# Antibody variants against a Streptomyces transposase

The target is a Streptomyces transposase, possibly a single domain of it: MSRRPAWLFEGARIYDPSKDCEAVVQFVGEWNDPRTHRIVPDAVFLRPEGGGAEWVVTDHQALRQADAR

The starting antibody Fv, with each chain numbered sequentially, is: VH: EVQLLESGGGLVQPGGSLRLSCAASGFTFSEYEMSWVRQAPGKGLEWVSSILAFFGYTYYADSVKGRFTISRDNSKNTLYLQMNSLRAEDTAVYYCARHGFFGSNSPDGNDVWGQGTTVTVSS VL: QAVLTQPASLSASPGASASLTCTLRSGISVDDKVIYWYQQKPGSPPQYLLRYFSDSNKQQGSGVPSRFSGSKDASANAGILLISGLQSEDEADYYCMIRHNMPWVFGGGTKLTVL

Co-folded model of the target and the binder:
């Protein structure tokens, strides 16, 4: 399933298992990856909830909803 | 205090070049997406270019593609705009802008604008 | 076709409310976009006011009075900036903005006059 889930939007709090951290979505959408020259239709730009550098996830199916507070 | 200060504007002939700079202070510059936005006299805001905090990706308005190059030097906390092949329609005040983060209760969630630098392209 | 459309001007009386609209073109849903708002007074740079995605996902700019608020009208496909208790210093140009894919896209701006 490749459709973007409803919980994945700019400003959403999510969990990235690959980083073992909760993050906030800074951007989600089409991105031309300059390293591979491929179009990523639903790239997700994330920043740790407590601050720090952004990273990009090219397969949004790897992400999970953050735990309820 | 977060500050952005643009410089490098001036009077230039059509076909000329200018390099704008934006000195950033009061925040961790390397973490933020940065943009150039311009405003022609008596007109609205027009986005020009952005550069991601994560190096390697830049993007441009169609009106400037191939003529303008955005870059950053994180060691100097400085954003640049190289403008080549300038045209009369490039005449504007050029603003440097920082894009704020989502999910922050601190000032790092605010967008911040500089004071602008004026570029005039005239024969 | 413009991505964002704002009325060119709006007038309102001191103490009243002004509702400034930012309409997205057909094919772009306001429900999917964070709507950013900026105020610009003559001779000055724009200033960030707020952004709004939903009531649970919004942010007021530092120092921006609570009488400024954001919302959406989904039936009109529009973002809304509401200014209540209008004061003379609210007379300014107001711009909305969205990120459409990666680029920033501004509306044409609304000149608010406080009579």
């Amino acid at each position: 399933m490749s459709r973007r889930p409803a919980w994945l939007f700019e400003g959403a709090r999510i969990y990235d298992p690959s980083k073992d951290c909760e993050a906030v979505v800074q951007f989600v959408g089409e991105w031309n990856d300059p390293r591979t020259h491929r179009i990523v239709p639903d790239a997700v730009f994330l920043r740790p909830e407590g601050g720090g550098a952004e990273w990009v996830v090219t397969d949004h199916q790897a992400l999970r909803q953050a735990d309820a507070r | 205090e977060v500050q952005l200060l643009e410089s490098g504007g001036g009077l230039v002939q059509p076909g000329g070049s200018l390099r704008l700079s934006c000195a950033a202070s009061g925040f961790t510059f390397s973490e933020y997406e940065m943009s150039w936005v311009r405003q022609a006299p008596g007109k609205g805001l027009e986005w020009v270019s952005s550069i991601l905090a994560f190096f390697g990706y830049t993007y441009y308005a169609d009106s400037v593609k191939g003529r303008f190059t955005i870059s950053r030097d994180n060691s100097k906390n400085t954003l640049y705009l190289q403008m080549n092949s300038l045209r009369a329609e490039d005449t504007a005040v050029y603003y440097c802008a920082r894009h704020g983060f989502f999910g922050s209760n601190s000032p790092d969630g605010n967008d911040v604008w500089g004071q602008g630098t004026t570029v005039t392209v005239s024969s | 076709q413009a991505v964002l459309t704002q009325p060119a001007s709006l007038s309102a009386s001191p103490g009243a409310s002004a509702s400034l609209t930012c309409t997205l073109r057909s094919g772009i849903s306001v429900d999917d976009k964070v709507i950013y708002w900026y105020q610009q007074k003559p001779g000055s740079p724009p200033q960030y006011l707020l952004r709004y995605f939903s009531d649970s996902n919004k942010q007021q700019g530092s120092g921006v009075p609570s009488r400024f608020s954001g919302s959406k009208d989904a039936s009109a496909n529009a973002g809304i900036l509401l200014i209540s208790g209008l004061q003379s210093e609210d007379e300014a140009d107001y711009y909305c903005m969205i990120r459409h894919n990666m680029p920033w896209v501004f509306g044409g701006g609304t000149k608010l006059t406080v009579l």

Every structure and outcome here is computed rather than measured, and each effect comes from comparing predicted interfaces.

1. What does light-chain N57H do in CDR-L2? The starting design has no reliably predicted position on the target, so the asparagine has no contacts to name. Predicted binding is reduced. The histidine candidate cannot be placed either, which leaves the cause unclear.

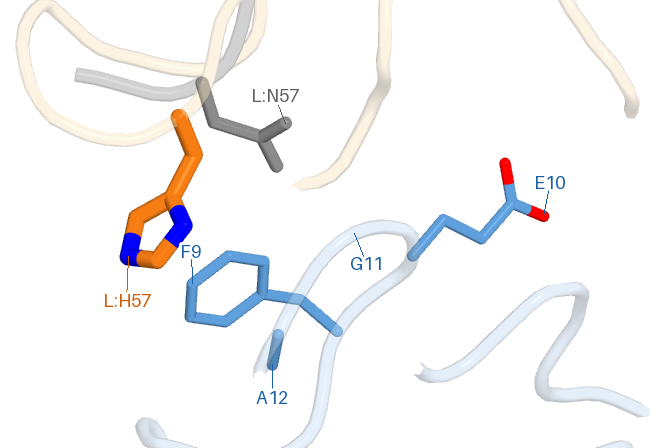
Light-chain N57H near target F9, E10 and G11, with the old side chain gray, the new one orange and target residues blue. Here and below, any dashes link polar atoms that lie close in one sampled model; the text counts only contacts that most of the models share.

2. How does heavy-chain E31G fare in CDR-H1? The glutamate's partners are likewise unknown. The calculation disfavors the swap. Glycine removes a charge and loosens the backbone, but without a dependable complex neither effect can be blamed.

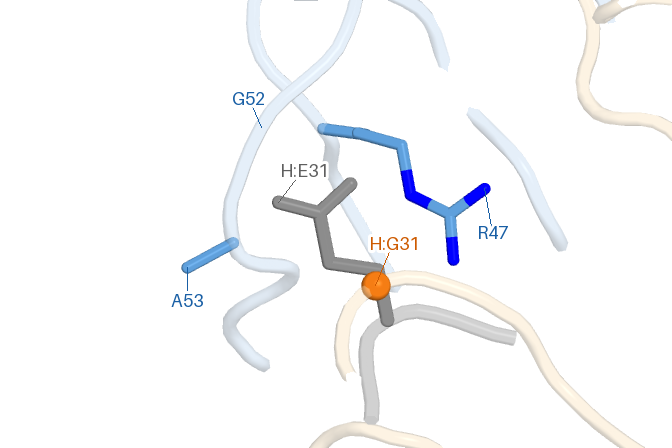
Heavy-chain E31G near target R47, G52 and A53.

3. What about heavy-chain F102G with S104T? Neither original CDR-H3 residue has assignable contacts. This candidate is less likely to bind, by the model. Its placement is uncertain, and losing the ring cannot be separated from adding threonine's methyl group.

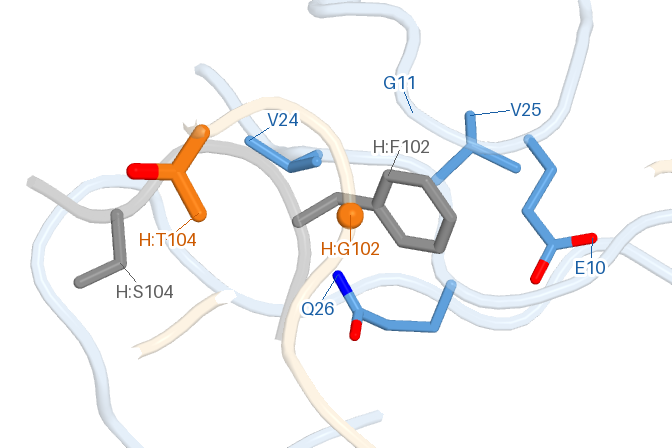
Heavy-chain F102G and S104T near target E10, G11 and Q26.

4. Does adding a hydroxyl through heavy-chain F101Y matter? What this CDR-H3 phenylalanine touches is unresolved. The modelled interface improves, and the candidate becomes the working design. The complex now settles, with the tyrosine against target Q26 and R47. A ring with a polar tip may suit those polar neighbors, although no hydrogen bond appears to explain the gain.

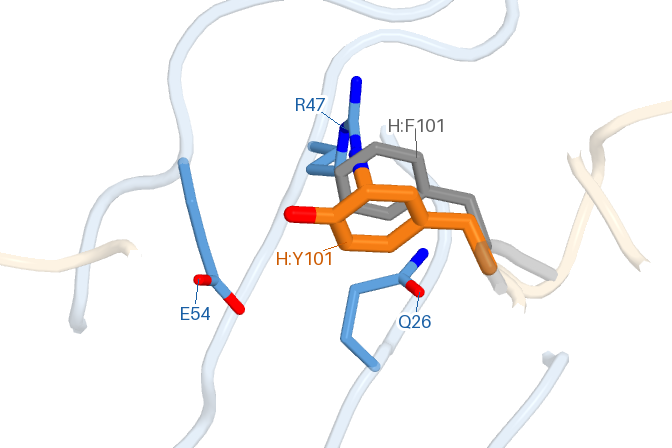
Heavy-chain F101Y near target Q26, R47 and E54.

5. What happens when heavy-chain Y101D joins light-chain V34M? The tyrosine rests on target Q26 and R47, while the CDR-L1 valine only grazes target E10. Predicted binding is reduced, and the complex becomes uncertain again. Aspartate might seem a natural partner for arginine, but it gives up the ring's broad surface. The longer methionine could also be responsible.

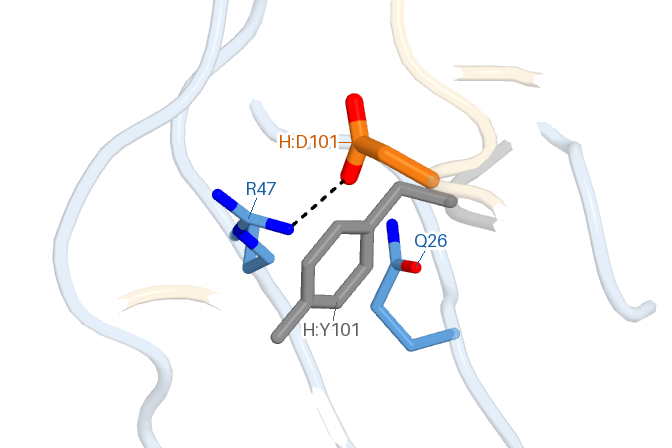
Heavy-chain Y101D near target Q26 and R47.

6. How does light-chain M102Y affect CDR-L3? The methionine lies against target F27 and W31. The calculation disfavors tyrosine and finds no trustworthy arrangement for the complex. A flexible, nonpolar side chain probably adapts to these aromatic residues more easily than a rigid ring does.

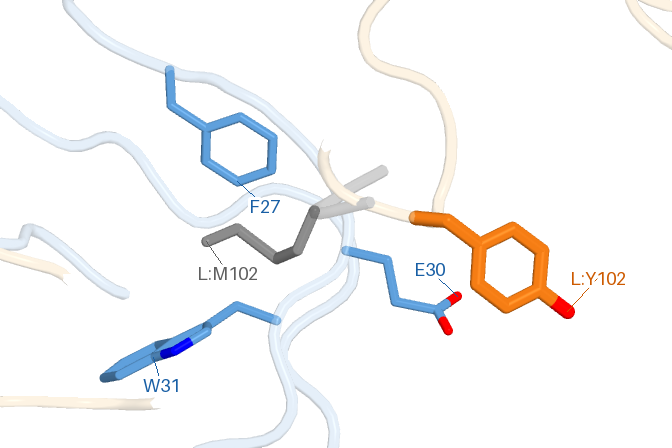
Light-chain M102Y, laid onto the earlier design's pose, near target F27, E30 and W31.

7. What comes of heavy-chain F102L with D111P, both in CDR-H3? The phenylalanine touches target E10, G11 and Q26, with a backbone hydrogen bond to Q26, while the aspartate has no lasting target contact. Predicted binding is improved, and both swaps enter the working design. Leucine keeps those contacts, and proline makes no steady ones. Light-chain V34 gains packing and a backbone hydrogen bond with target E10, while heavy-chain F54 leaves target W31. The smaller leucine may let the light chain approach, though proline could also reshape the loop.

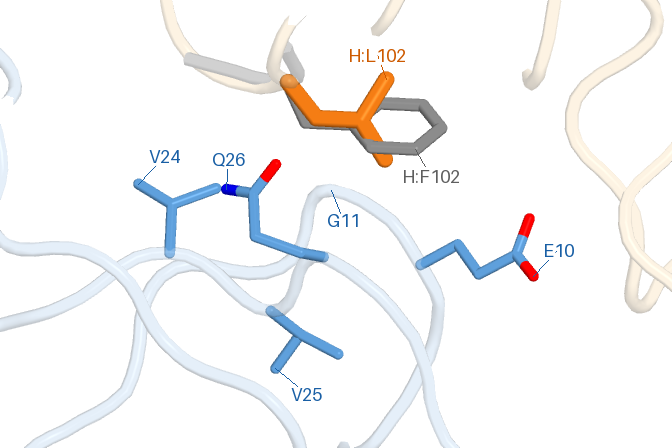
Heavy-chain F102L near target E10, G11 and Q26.

8. What if heavy-chain L102F restores the ring while the proline stays? The leucine contacts target E10, G11 and Q26. The modelled interface deteriorates. Phenylalanine reaches the same residues, but the hydrogen bond from light-chain V34 to target E10 disappears. This isolates a benefit of leucine, perhaps the room it leaves its neighbors, while proline's contribution stays unknown.

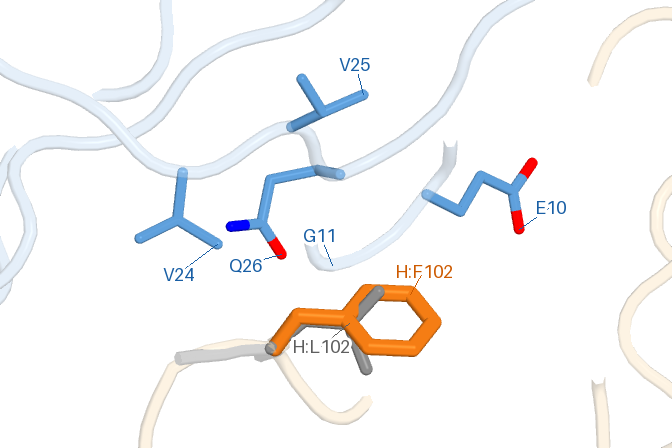
Heavy-chain L102F near target E10, G11 and Q26.

9. Do heavy-chain L52I and Y101F make a difference? The CDR-H2 leucine meets target F45, and the tyrosine meets target Q26 and R47. Predicted binding is essentially unchanged, so the working design stays. Both replacements keep their partners, and heavy-chain F55 picks up target R35. The hydroxyl that helped in candidate 4 looks dispensable in this setting, unless isoleucine offsets its loss.

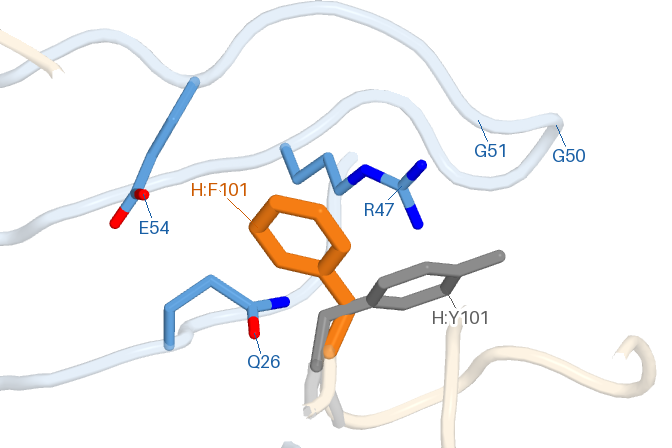
Heavy-chain Y101F near target Q26, R47 and E54.

10. How do heavy-chain Y59W and Y101T fare together? Y59, in CDR-H2, both packs against and hydrogen-bonds to target W31, while Y101 leans on target Q26 and R47. The candidate is far less likely to bind, by the model, and cannot be placed reliably. Tryptophan may be too bulky and threonine too short, but this pair alone cannot divide the blame.

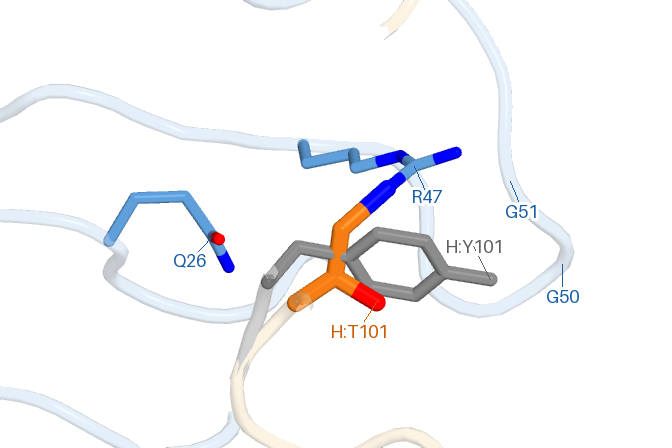
Heavy-chain Y101T near target Q26, R47, G50 and G51.

11. What does shortening the side chain with heavy-chain L102V do? Leucine spans target E10, G11 and Q26. The modelled interface deteriorates sharply. Valine keeps the backbone hydrogen bond to target Q26 but packs only against G11, and light-chain V34 loses its hydrogen bond to target E10. Valine probably lacks the reach to fill this site.

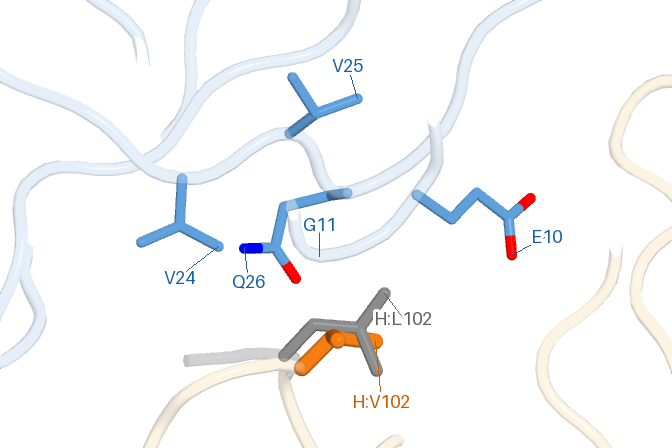
Heavy-chain L102V near target E10, G11 and Q26.

12. What about heavy-chain Y101T alone? The tyrosine covers target Q26 and R47. Predicted binding is reduced. Threonine retains only target R47, suggesting that a ring spans this surface better. Heavy-chain F55 and Y57 gain contacts with target R35, while heavy-chain Y59 stops packing against target W31. The drop is smaller than in candidate 10, implying that Y59W adds harm there.

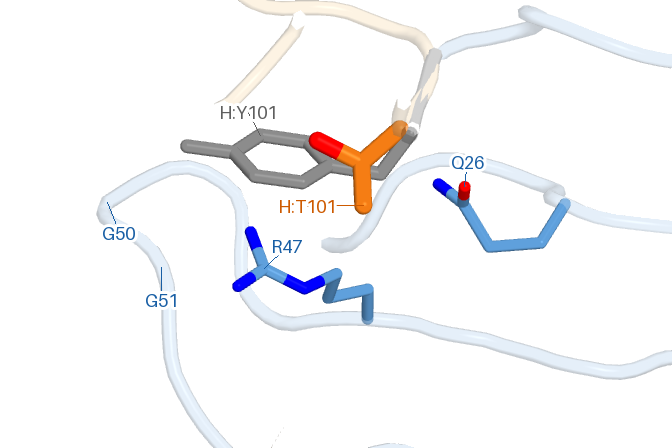
Heavy-chain Y101T near target Q26 and R47.

13. Does size matter in the CDR-H2 swap heavy-chain F54V? The phenylalanine lies along target E54, W55 and V56. The calculation has no clear preference, and the swap is not kept. Valine touches target F45, E54 and V56, heavy-chain F55 gains target R35, and heavy-chain Y59 loses its packing with target W31. These exchanges may roughly cancel, so the ring seems unnecessary.

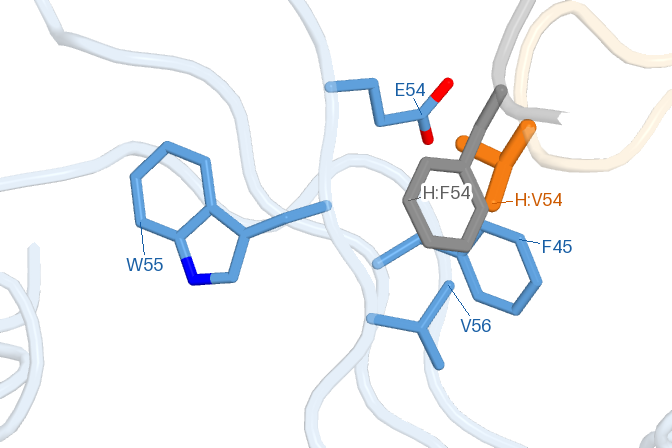
Heavy-chain F54V near target F45, E54, W55 and V56.

14. What follows from heavy-chain L102Q with light-chain M102W? The leucine sits on target E10, G11 and Q26, and the methionine now on target F27 and F45. Predicted binding is greatly reduced. Glutamine keeps the backbone bond to target Q26 but loses its packing there, and tryptophan finds no stable partner. Heavy-chain Y59 lets go of target W31, and light-chain V34 loses its bond to target E10. New contacts with target G11, N32 and R35 do not compensate. Glutamine's polarity, tryptophan's bulk or both could be the cause.

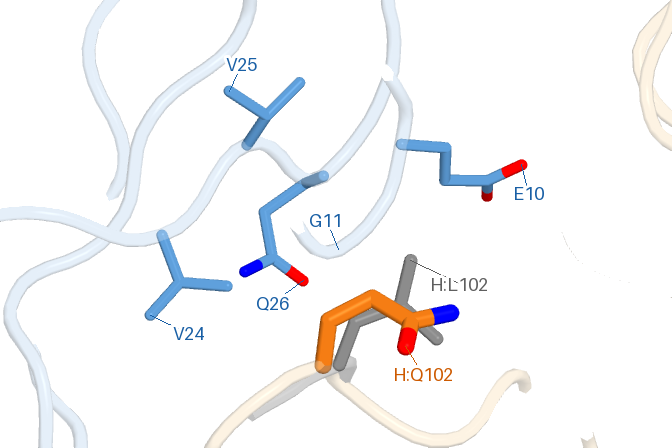
Heavy-chain L102Q near target E10, G11 and Q26.

15. How does an isomer compare in heavy-chain L102I? Leucine nestles against target E10, G11 and Q26. The calculation disfavors isoleucine, which keeps only the packing and backbone bond with Q26. Heavy-chain D108 gains a salt bridge to target R47, but heavy-chain E33 comes near the similarly charged target E54. Since the size is the same, branching next to the backbone is the likely problem.

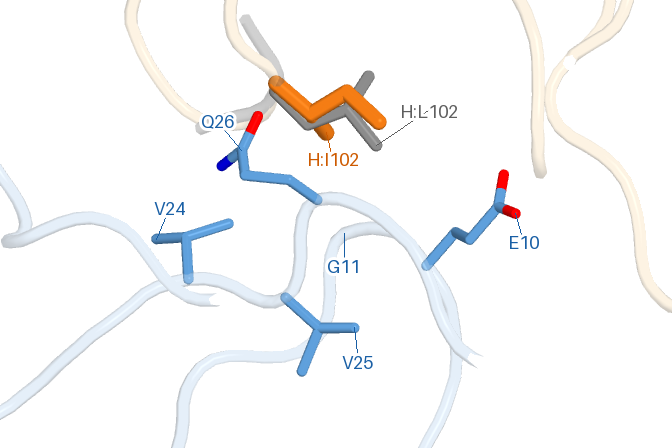
Heavy-chain L102I near target E10, G11 and Q26.

16. What do larger rings do in heavy-chain L102W with light-chain F53W? The leucine meets target E10, G11 and Q26, and the CDR-L2 phenylalanine meets target F9. By the model, binding is less likely. Light-chain W53 keeps target F9, joined by light-chain N57. Heavy-chain W102 still hydrogen-bonds to target Q26 but no longer packs there, and light-chain V34 loses its bond to target E10. The resemblance to candidate 8 suggests crowding, though neither swap is isolated.

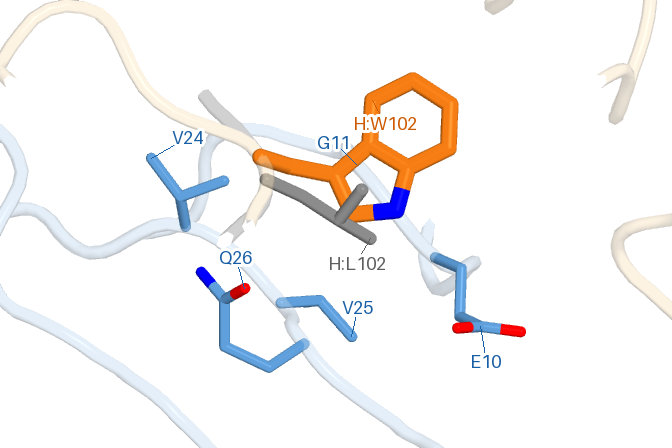
Heavy-chain L102W near target E10, G11 and Q26.

17. And heavy-chain L102T? Leucine offers a nonpolar surface to target E10, G11 and Q26. The calculation strongly disfavors threonine, and no dependable complex emerges. Threonine is short and branched like valine, and polar as well, so it probably fills the site poorly.

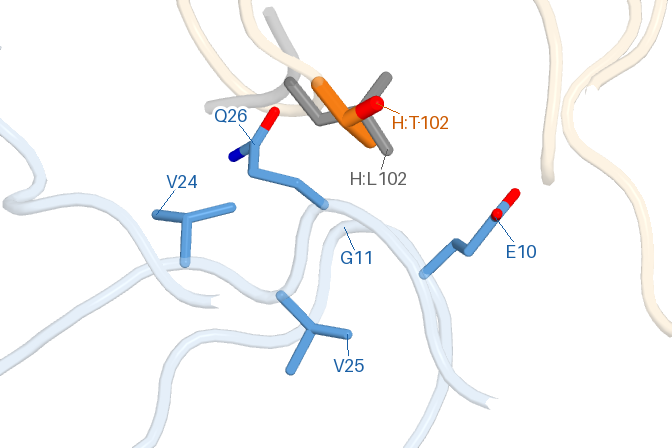
Heavy-chain L102T near target E10, G11 and Q26.

18. What happens when heavy-chain F54G removes a side chain altogether? The ring contacts target E54, W55 and V56. Predicted binding is greatly improved, and the swap joins the working design. Glycine makes a backbone hydrogen bond to target E54, which heavy-chain L52 now touches too. Heavy-chain A53 meets target A53, and heavy-chain E31 hydrogen-bonds to the backbone of target G52, although heavy-chain Y59 loses its packing with target W31. Glycine's small size and flexibility probably let CDR-H2 settle closer than phenylalanine or valine allows.

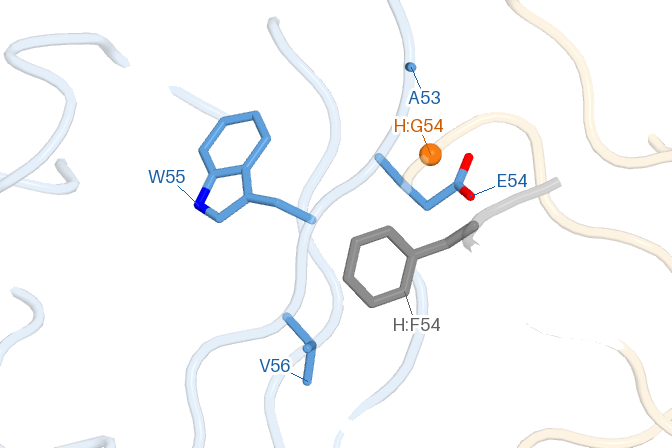
Heavy-chain F54G near target A53, E54, W55 and V56.

Candidate 18 ranks best overall, with predicted binding far above that of the start and a confidently modelled interface. It carries heavy-chain F54G, F101Y, F102L and D111P: VH: EVQLLESGGGLVQPGGSLRLSCAASGFTFSEYEMSWVRQAPGKGLEWVSSILAGFGYTYYADSVKGRFTISRDNSKNTLYLQMNSLRAEDTAVYYCARHGYLGSNSPDGNPVWGQGTTVTVSS VL: QAVLTQPASLSASPGASASLTCTLRSGISVDDKVIYWYQQKPGSPPQYLLRYFSDSNKQQGSGVPSRFSGSKDASANAGILLISGLQSEDEADYYCMIRHNMPWVFGGGTKLTVL

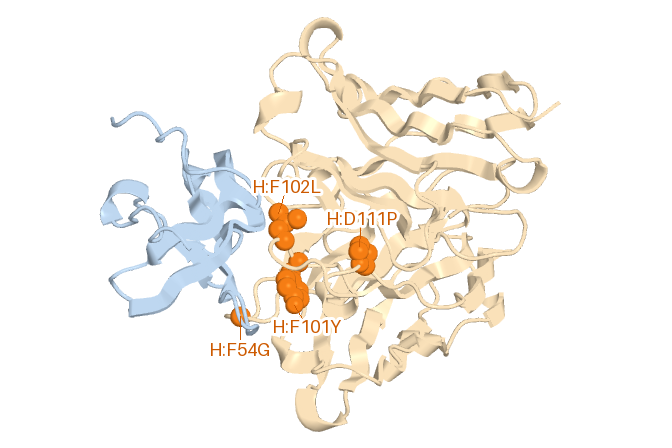
The whole final complex, with the target pale blue, the binder pale orange and side chains that differ from the start as orange spheres.

Against this target, the predictions favor an aromatic ring at heavy-chain 101, beside target R47, and leucine at heavy-chain 102, across target E10, G11 and Q26. Leucine's particular shape seems to count, since phenylalanine, isoleucine, valine and threonine each fall short as single swaps. In CDR-H2 they favor glycine at heavy-chain 54, where the backbone engages target E54. Around it, heavy-chain L52 meets target F45, and the aromatic heavy-chain F55, Y57 and Y59 cover target W31, P34, R35 and W55.

On the light chain, the model prefers flexible methionine at 102 against target F27, W31 and F45. Light-chain K33 forms a salt bridge with target E10, and light-chain V34 adds a backbone hydrogen bond to it. Light-chain F53 and R99 rest on target F9 and F27, respectively.

The predictions argue against short polar residues at heavy-chain 101, large rings at light-chain 102, glycine at heavy-chain 31, histidine at light-chain 57 and probably tryptophan at heavy-chain 59. Overall, they favor side chains that fit closely while leaving room for backbone hydrogen bonds to the target.